A minibinder along the sheet edge of LSm1

An arginine stood on a loop of the target, the U6 snRNA-associated Sm-like protein LSm1, placing a positive charge beside strands rich in leucine and valine. A 93-residue minibinder was modelled against this site and varied. All structures and binding outcomes described here came from computation, and none from experiment.

Target sequence: MNYMPGTASLIQDIDKKHLVLLRDGRTLIGYLRSIDQFANLVLHQTVERIHVGKKYGDIPRGIFVVRGENVVLLGEIDLEKESDTPLQQVSIEEILEEQRVEQQAKQESEKLKVQALKERGLSVPRADTLDEY

Starting binder sequence: GPDRIILDFEPDPDDPDRVRVRVRIINNSGIPIEVRRRIDGDKLFLTIRIGGRTIRLTIVNINEFMGMIIEIDLMGPFVVVFRFEGVTITLIL

This is the structural model for those sequences.
Amino acid sequence: MNYMPGTASLIQDIDKKHLVLLRDGRTLIGYLRSIDQFANLVLHQTVERIHVGKKYGDIPRGIFVVRGENVVLLGEIDLEKESDTPLQQVSIEEILEEQRVEQQAKQESEKLKVQALKERGLSVPRADTLDEY
Amino acid sequence: GPDRIILDFEPDPDDPDRVRVRVRIINNSGIPIEVRRRIDGDKLFLTIRIGGRTIRLTIVNINEFMGMIIEIDLMGPFVVVFRFEGVTITLIL
């Protein structure tokens, strides 16, 4: 019935743990319950994973429905190798603090660049796009 | 540097609304790397074999990534680097 070319290749991924990268940069890890030819997904036991440096933290999301237009990449997670990661899992509180520190440092570096350019009478790049992140 | 797969999403010369995906392998380790790829509709299916390990990835909506490069780091946790308009996204598999 649903043997459309794209769908047929994805059926063998049902009930396997997947990493999903979304267009807005979010990373989801969960068990793939449902997928259609447009990559609309239903994930179970889903976490949103945040990476900063060599650390990560997971935000529980439970059952998560994703529209295919927002999906970039699906990767099957090898459950036998999952524990071999050199990354350190930390609490969600710690990873969010690490993320804030990283973003603050990037914003300060950009402010210093903008200030240095203004002091030399040079034009400012379109740095206002950074405020959206 | 690490062993990497680089995916370059180029315009298809026969259909400018579709991508052609060029695959490059960066092998610094000497471990044999095999990449098989298949495009089916708007999806790219990759199978990467390295050191007895098999990695299966699916990239969807591929025509929306025209002009973009995705880098996959094969040596540690997998790292996908997505570069567009000054945004860098790192994905670890």
């Amino acid at each position: 019935m649903n043997y459309m070319p794209g769908t047929a290749s994805l059926i063998q991924d049902i009930d396997k743990k997947h990493l999903v990268l979304l267009r807005d940069g979010r990373t989801l890890i969960g068990y793939l319950r449902s997928i259609d030819q447009f990559a609309n997904l239903v994930l179970h036991q889903t976490v949103e994973r945040i990476h900063v440096g060599k650390k990560y933290g997971d935000i529980p999301r439970g059952i998560f429905v994703v529209r295919g237009e927002n999906v970039v990449l699906l990767g099957e997670i090898d459950l036998e190798k999952e524990s071999d990661t050199p990354l350190q899992q930390v609490s969600i509180e710690e990873i969010l603090e690490e993320q804030r520190v990283e973003q603050q440092a990037k914003q300060e570096s950009e402010k210093l660049k903008v200030q240095a350019l203004k002091e030399r009478g040079l034009s400012v790049p379109r740095a206002d796009t950074l405020d959206e992140y | 540097g690490p062993d990497r797969i680089i995916l370059d999403f180029e315009p298809d010369p026969d259909d400018p609304d579709r991508v052609r995906v060029r695959v490059r392998i960066i092998n610094n380790s000497g471990i044999p790397i095999e990449v098989r790829r298949r495009i089916d509709g708007d999806k790219l299916f990759l199978t990467i074999r390295i050191g007895g390990r098999t990695i299966r990835l699916t990239i969807v909506n591929i025509n929306e990534f025209m002009g973009m490069i995705i880098e996959i780091d094969l040596m540690g946790p997998f790292v996908v680097v997505f570069r567009f308009e000054g945004v860098t996204i790192t994905l670890i598999l």

The binder's fifth strand paired with a target strand, its R56, T58 and V60 making backbone hydrogen bonds to target E76, L74 and V72. Binder E64 formed a salt bridge with the loop arginine, R23, while the binder's eighth strand covered target L19 and L21. This binder served as the initial working design.

The first design combined L57F, V60I and I92L. Binder L57 had grazed target L73, L74 and G75, V60 had rested against target A39, V71 and V72, and I92 against target L87. The changes were predicted to destabilize the complex. No reliable bound structure emerged, and this design alone could not apportion the blame.

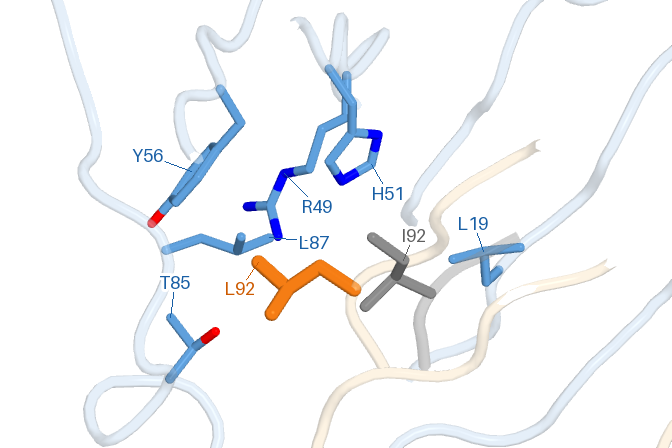
I92L near target Y56, T85 and L87, with the old side chain gray, the new one orange and target residues blue. Dashes in these pictures mark polar contacts in a single prediction; the text goes by what most predictions agree on, which may be fewer bonds.

Next, L57V alone altered the leucine that skimmed target L73 to G75. This design was less likely to bind, by the model, and could not be placed with confidence. Valine is shorter and branches nearer the backbone, so it may have fitted less well along the pairing strand.

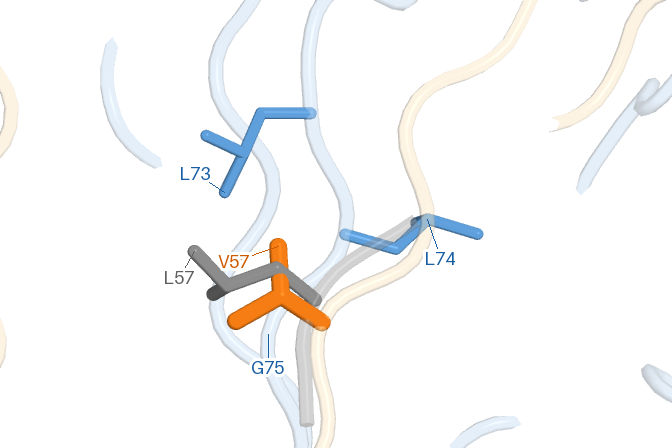
L57V beside target L73, L74 and G75.

D40E, F45L and R53S came together. Binder D40 had lain against target P5, F45 against target S9 and L10, and R53 had just reached target K81. The set was expected to hurt, and it left the binder's position uncertain. Removing an aromatic ring from the target helix may have contributed, but F45L was never tried alone.

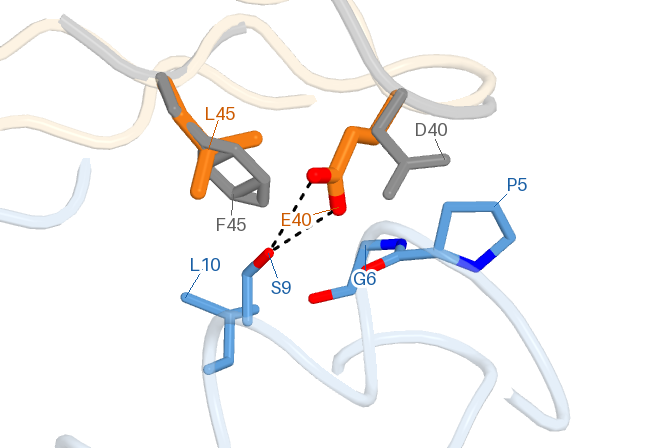
D40E and F45L with target P5, G6, S9 and L10.

T58F enlarged a binder threonine that both touched target L74 and paired with its backbone. Predicted stability was about the same. The ring reached target L10, I35, A39 and L74 with the backbone bond intact, but binder D40, K43 and F45 lost contact with target P5, L10 and S9, respectively. Gains and losses probably cancelled, and threonine stayed.

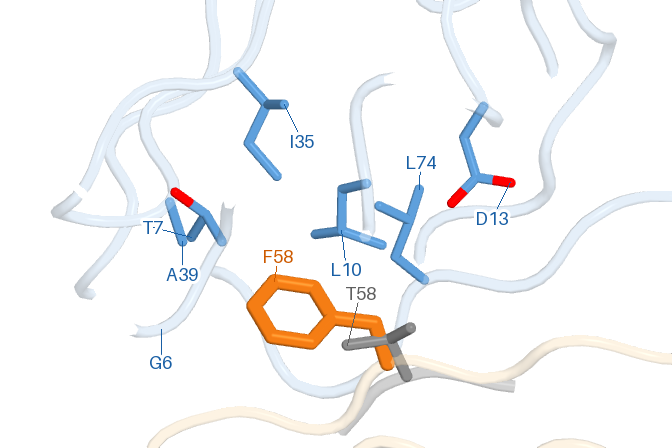
T58F among target L10, I35, A39 and L74.

Another design carried R53V, T58N and L93V, at positions that had brushed target K81, paired with target L74 and leaned on target L19. By the model, it was less likely to bind. There was no dependable structure to inspect, although asparagine generally suits a strand less well than threonine does.

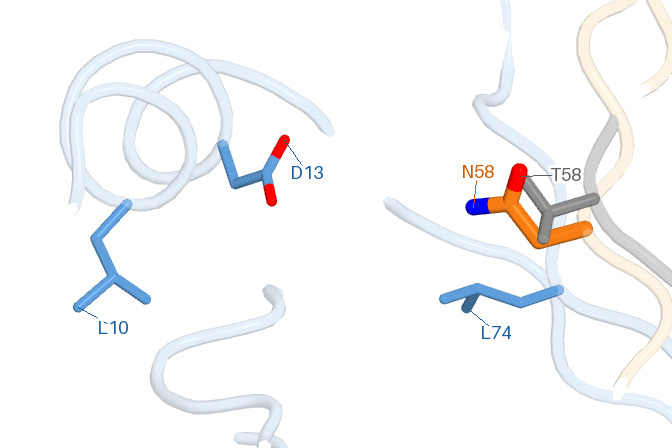
T58N near target L10, D13 and L74.

R53L, L57I and N61Y followed. Binder R53 and L57 had met the target only lightly, whereas the loop residue N61 had hydrogen-bonded to the backbone of target G68 and V71. The combination was predicted to destabilize the complex and gave no clear docking arrangement. Tyrosine probably could not reproduce the small amide's bonds, though its share of the loss was unknown.

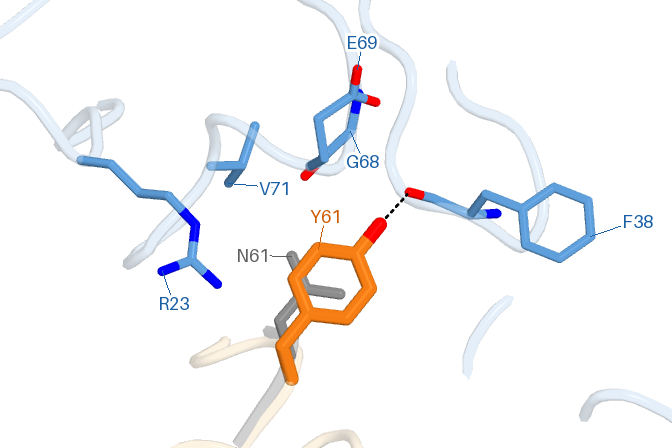
N61Y with target R23, G68, E69 and V71.

R53Y, by itself, put an aromatic ring where the fifth-strand arginine had skirted target K81. It was expected to hurt. The model settled on no trustworthy placement, and the faint original contact did not explain why.

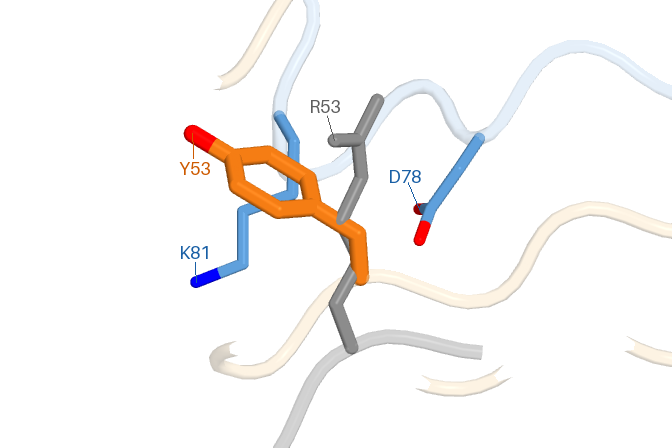
R53Y near target D78 and K81.

R53L then placed a lone aliphatic change at the same spot beside target K81. Binding became less likely, by the model, with the geometry again unresolved. Since both uncharged replacements fared poorly alone, arginine may have served the binder's own surface or fold.

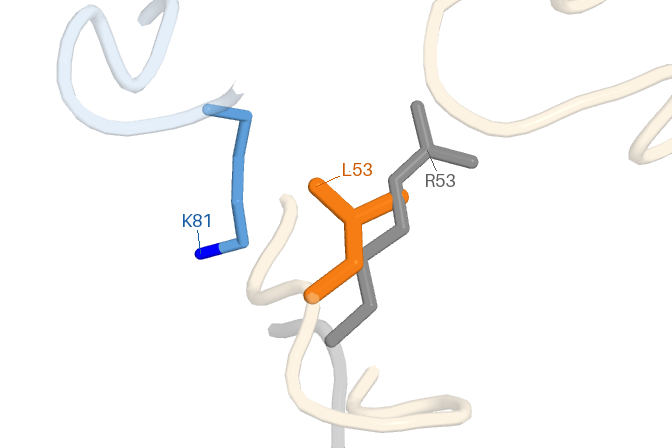
R53L beside target K81.

L57F was tried singly, enlarging the side chain that grazed target L73 to G75. The change was predicted to destabilize the complex, and no credible contacts could be read. With valine also disfavored, the position seemed sensitive to shape. The starting binder remained the working design.

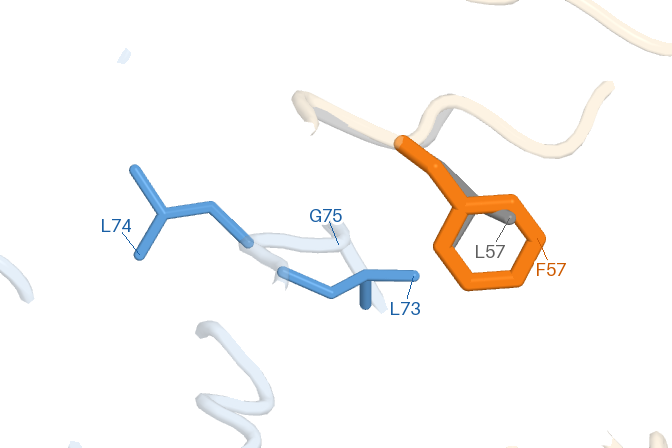
L57F with target L73, L74 and G75.

On the binder's eighth strand, I89R replaced an isoleucine that lay against target L21 and G25. It was predicted to stabilize the complex greatly and entered the working design. Arginine kept those contacts and added a hydrogen bond to the G25 backbone, while binder I92 gained contact with target Y56. The arginine's hydrocarbon stem probably stood in for isoleucine, leaving its polar tip to engage the target loop.

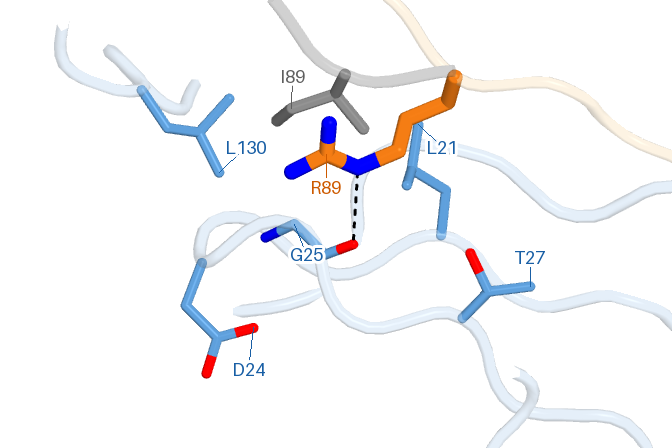
I89R among target L21, D24, G25 and T27.

With R89 in place, L57F was applied again to the leucine that lightly met target L73 to G75. This design was far less likely to bind, by the model, and was dropped. The phenylalanine did settle against target L73, so the contacts did not account for the loss. Its bulk may have strained the packing around the paired strands.

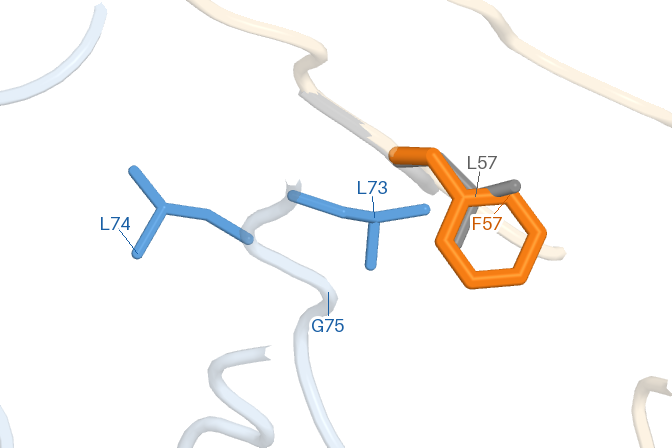
L57F in the R89 binder, beside target L73, L74 and G75.

G76Y, F78N and V87I were introduced together. Binder G76 and V87, both in strands, had lacked any lasting target contact, while F78, in a loop, had rested on target K81 and D84. The set was expected to help, and all three were carried forward. Binder N78 hydrogen-bonded to the backbone of target K81 and touched target T85, and Y76 grazed target P86. Binder I87 still had no steady partner, and I59 lost contact with target L73. An amide plausibly suited this polar loop better than a ring, but no design separated the three changes.

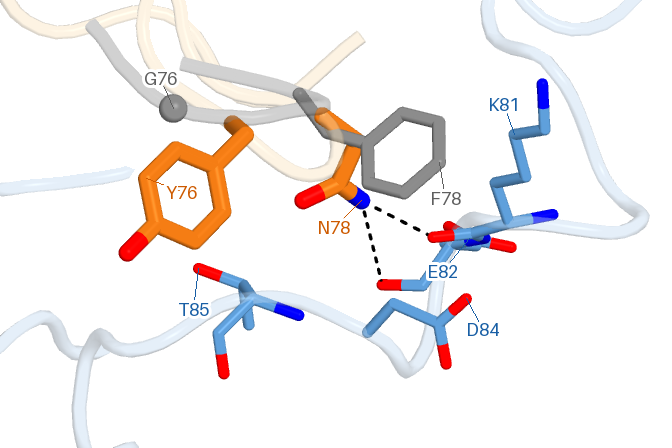
F78N and G76Y with target K81, E82, D84 and T85.

K43L altered a fourth-strand lysine that had touched target L10 and hydrogen-bonded to the backbone of target Q37. The result was more likely to bind, by the model, and became the working design. Leucine nestled against target G6, T7 and L10. Binder D40 took over from R38 in hydrogen-bonding to target S9, binder D42 and F84 gained contact with target M4 and L21, respectively, and binder V60 lost its packing against target V72. A compact nonpolar side chain probably fitted the start of the target helix better than a charged one.

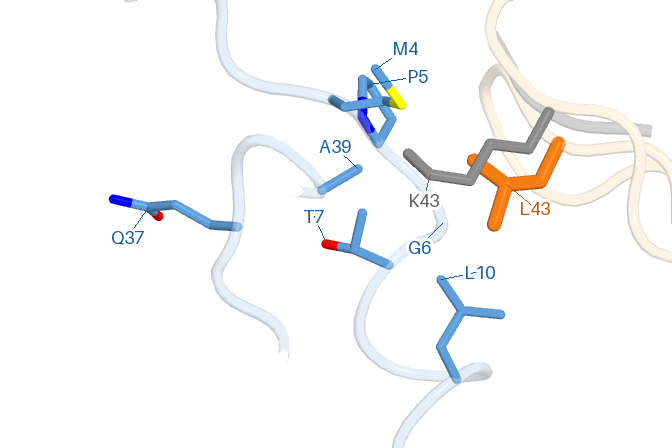
K43L near target G6, T7, L10 and Q37.

R56M removed the charge from a binder residue whose contact, by this stage, was its backbone bond to target E76. The change was expected to make little difference and was not kept. Methionine preserved the bond and lay against E76, suggesting that the main chain mattered more here than the charge.

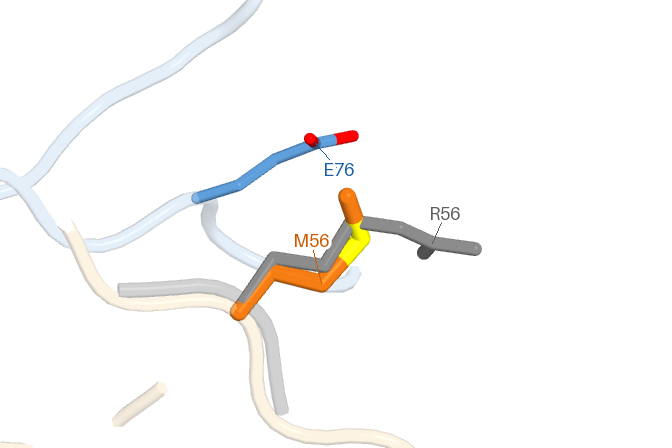
R56M beside target E76.

E85D shortened a binder loop glutamate that formed a salt bridge with target R23. By the model, binding was about as likely as before, and glutamate was retained. Aspartate lost the bridge, while binder N61 gained contact with target M4 and binder N78 bonded to the backbone of target E82. Either the bridge was worth little or these gains offset it.

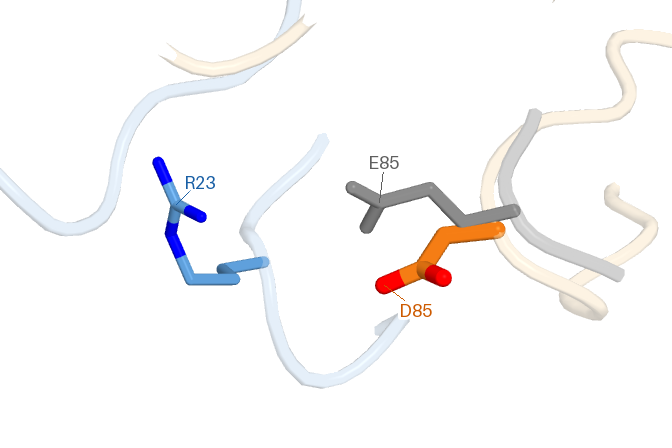
E85D near target R23.

E64K reversed the charge of the other binder glutamate bridged to target R23. Predicted stability hardly moved, and the working design stayed as it was. Lysine lay against R23 despite their like charges and hydrogen-bonded to the backbone of target E69, while binder N61 again reached target M4. These contacts may have compensated for the lost attraction.

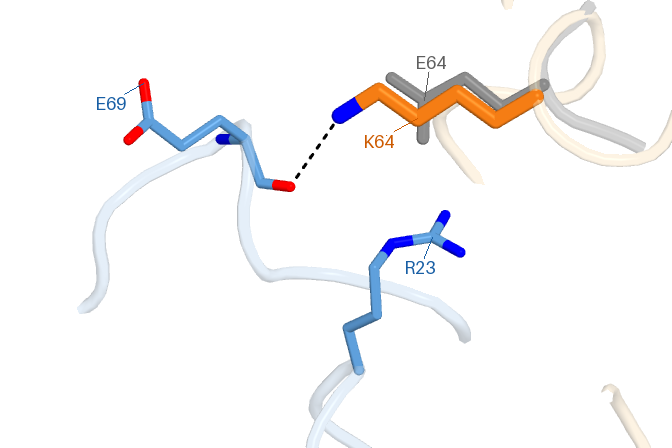
E64K with target R23 and E69.

The best design overall carried K43L, G76Y, F78N, V87I and I89R, and was predicted to form a far more stable complex than the starting binder.

Final binder sequence: GPDRIILDFEPDPDDPDRVRVRVRIINNSGIPIEVRRRIDGDLLFLTIRIGGRTIRLTIVNINEFMGMIIEIDLMYPNVVVFRFEGITRTLIL

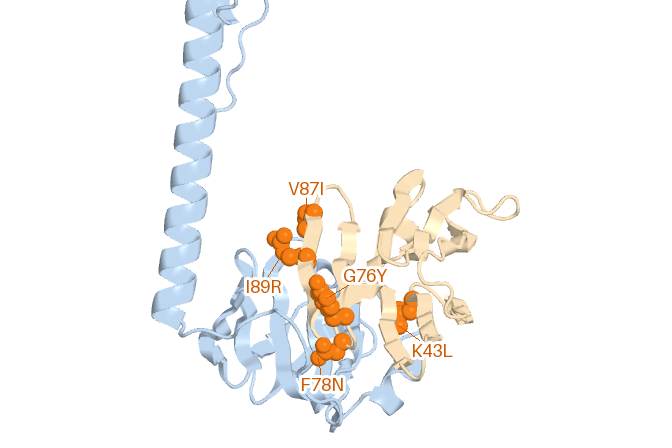
The whole final complex, with the target pale blue, the binder pale orange and side chains that differ from the start as orange spheres.

The predictions favored a binder that paired its backbone at positions 56, 58 and 60 with target E76, L74 and V72, and flanked that pairing with nonpolar side chains. Binder L43 and F45 covered target L10, while binder F65, F82, F84, L91 and L93 covered the patch formed by target L19, L21, V72 and L73. Toward the target's loops, the favored residues bonded to backbone: above all binder R89, with its long stem and polar tip, and less certainly N61 and N78. The changes to avoid were phenylalanine or valine for binder L57 and tyrosine or leucine for binder R53, slight as the original contacts looked. The salt bridges to target R23 were more forgiving, since either could be given up singly with little predicted effect.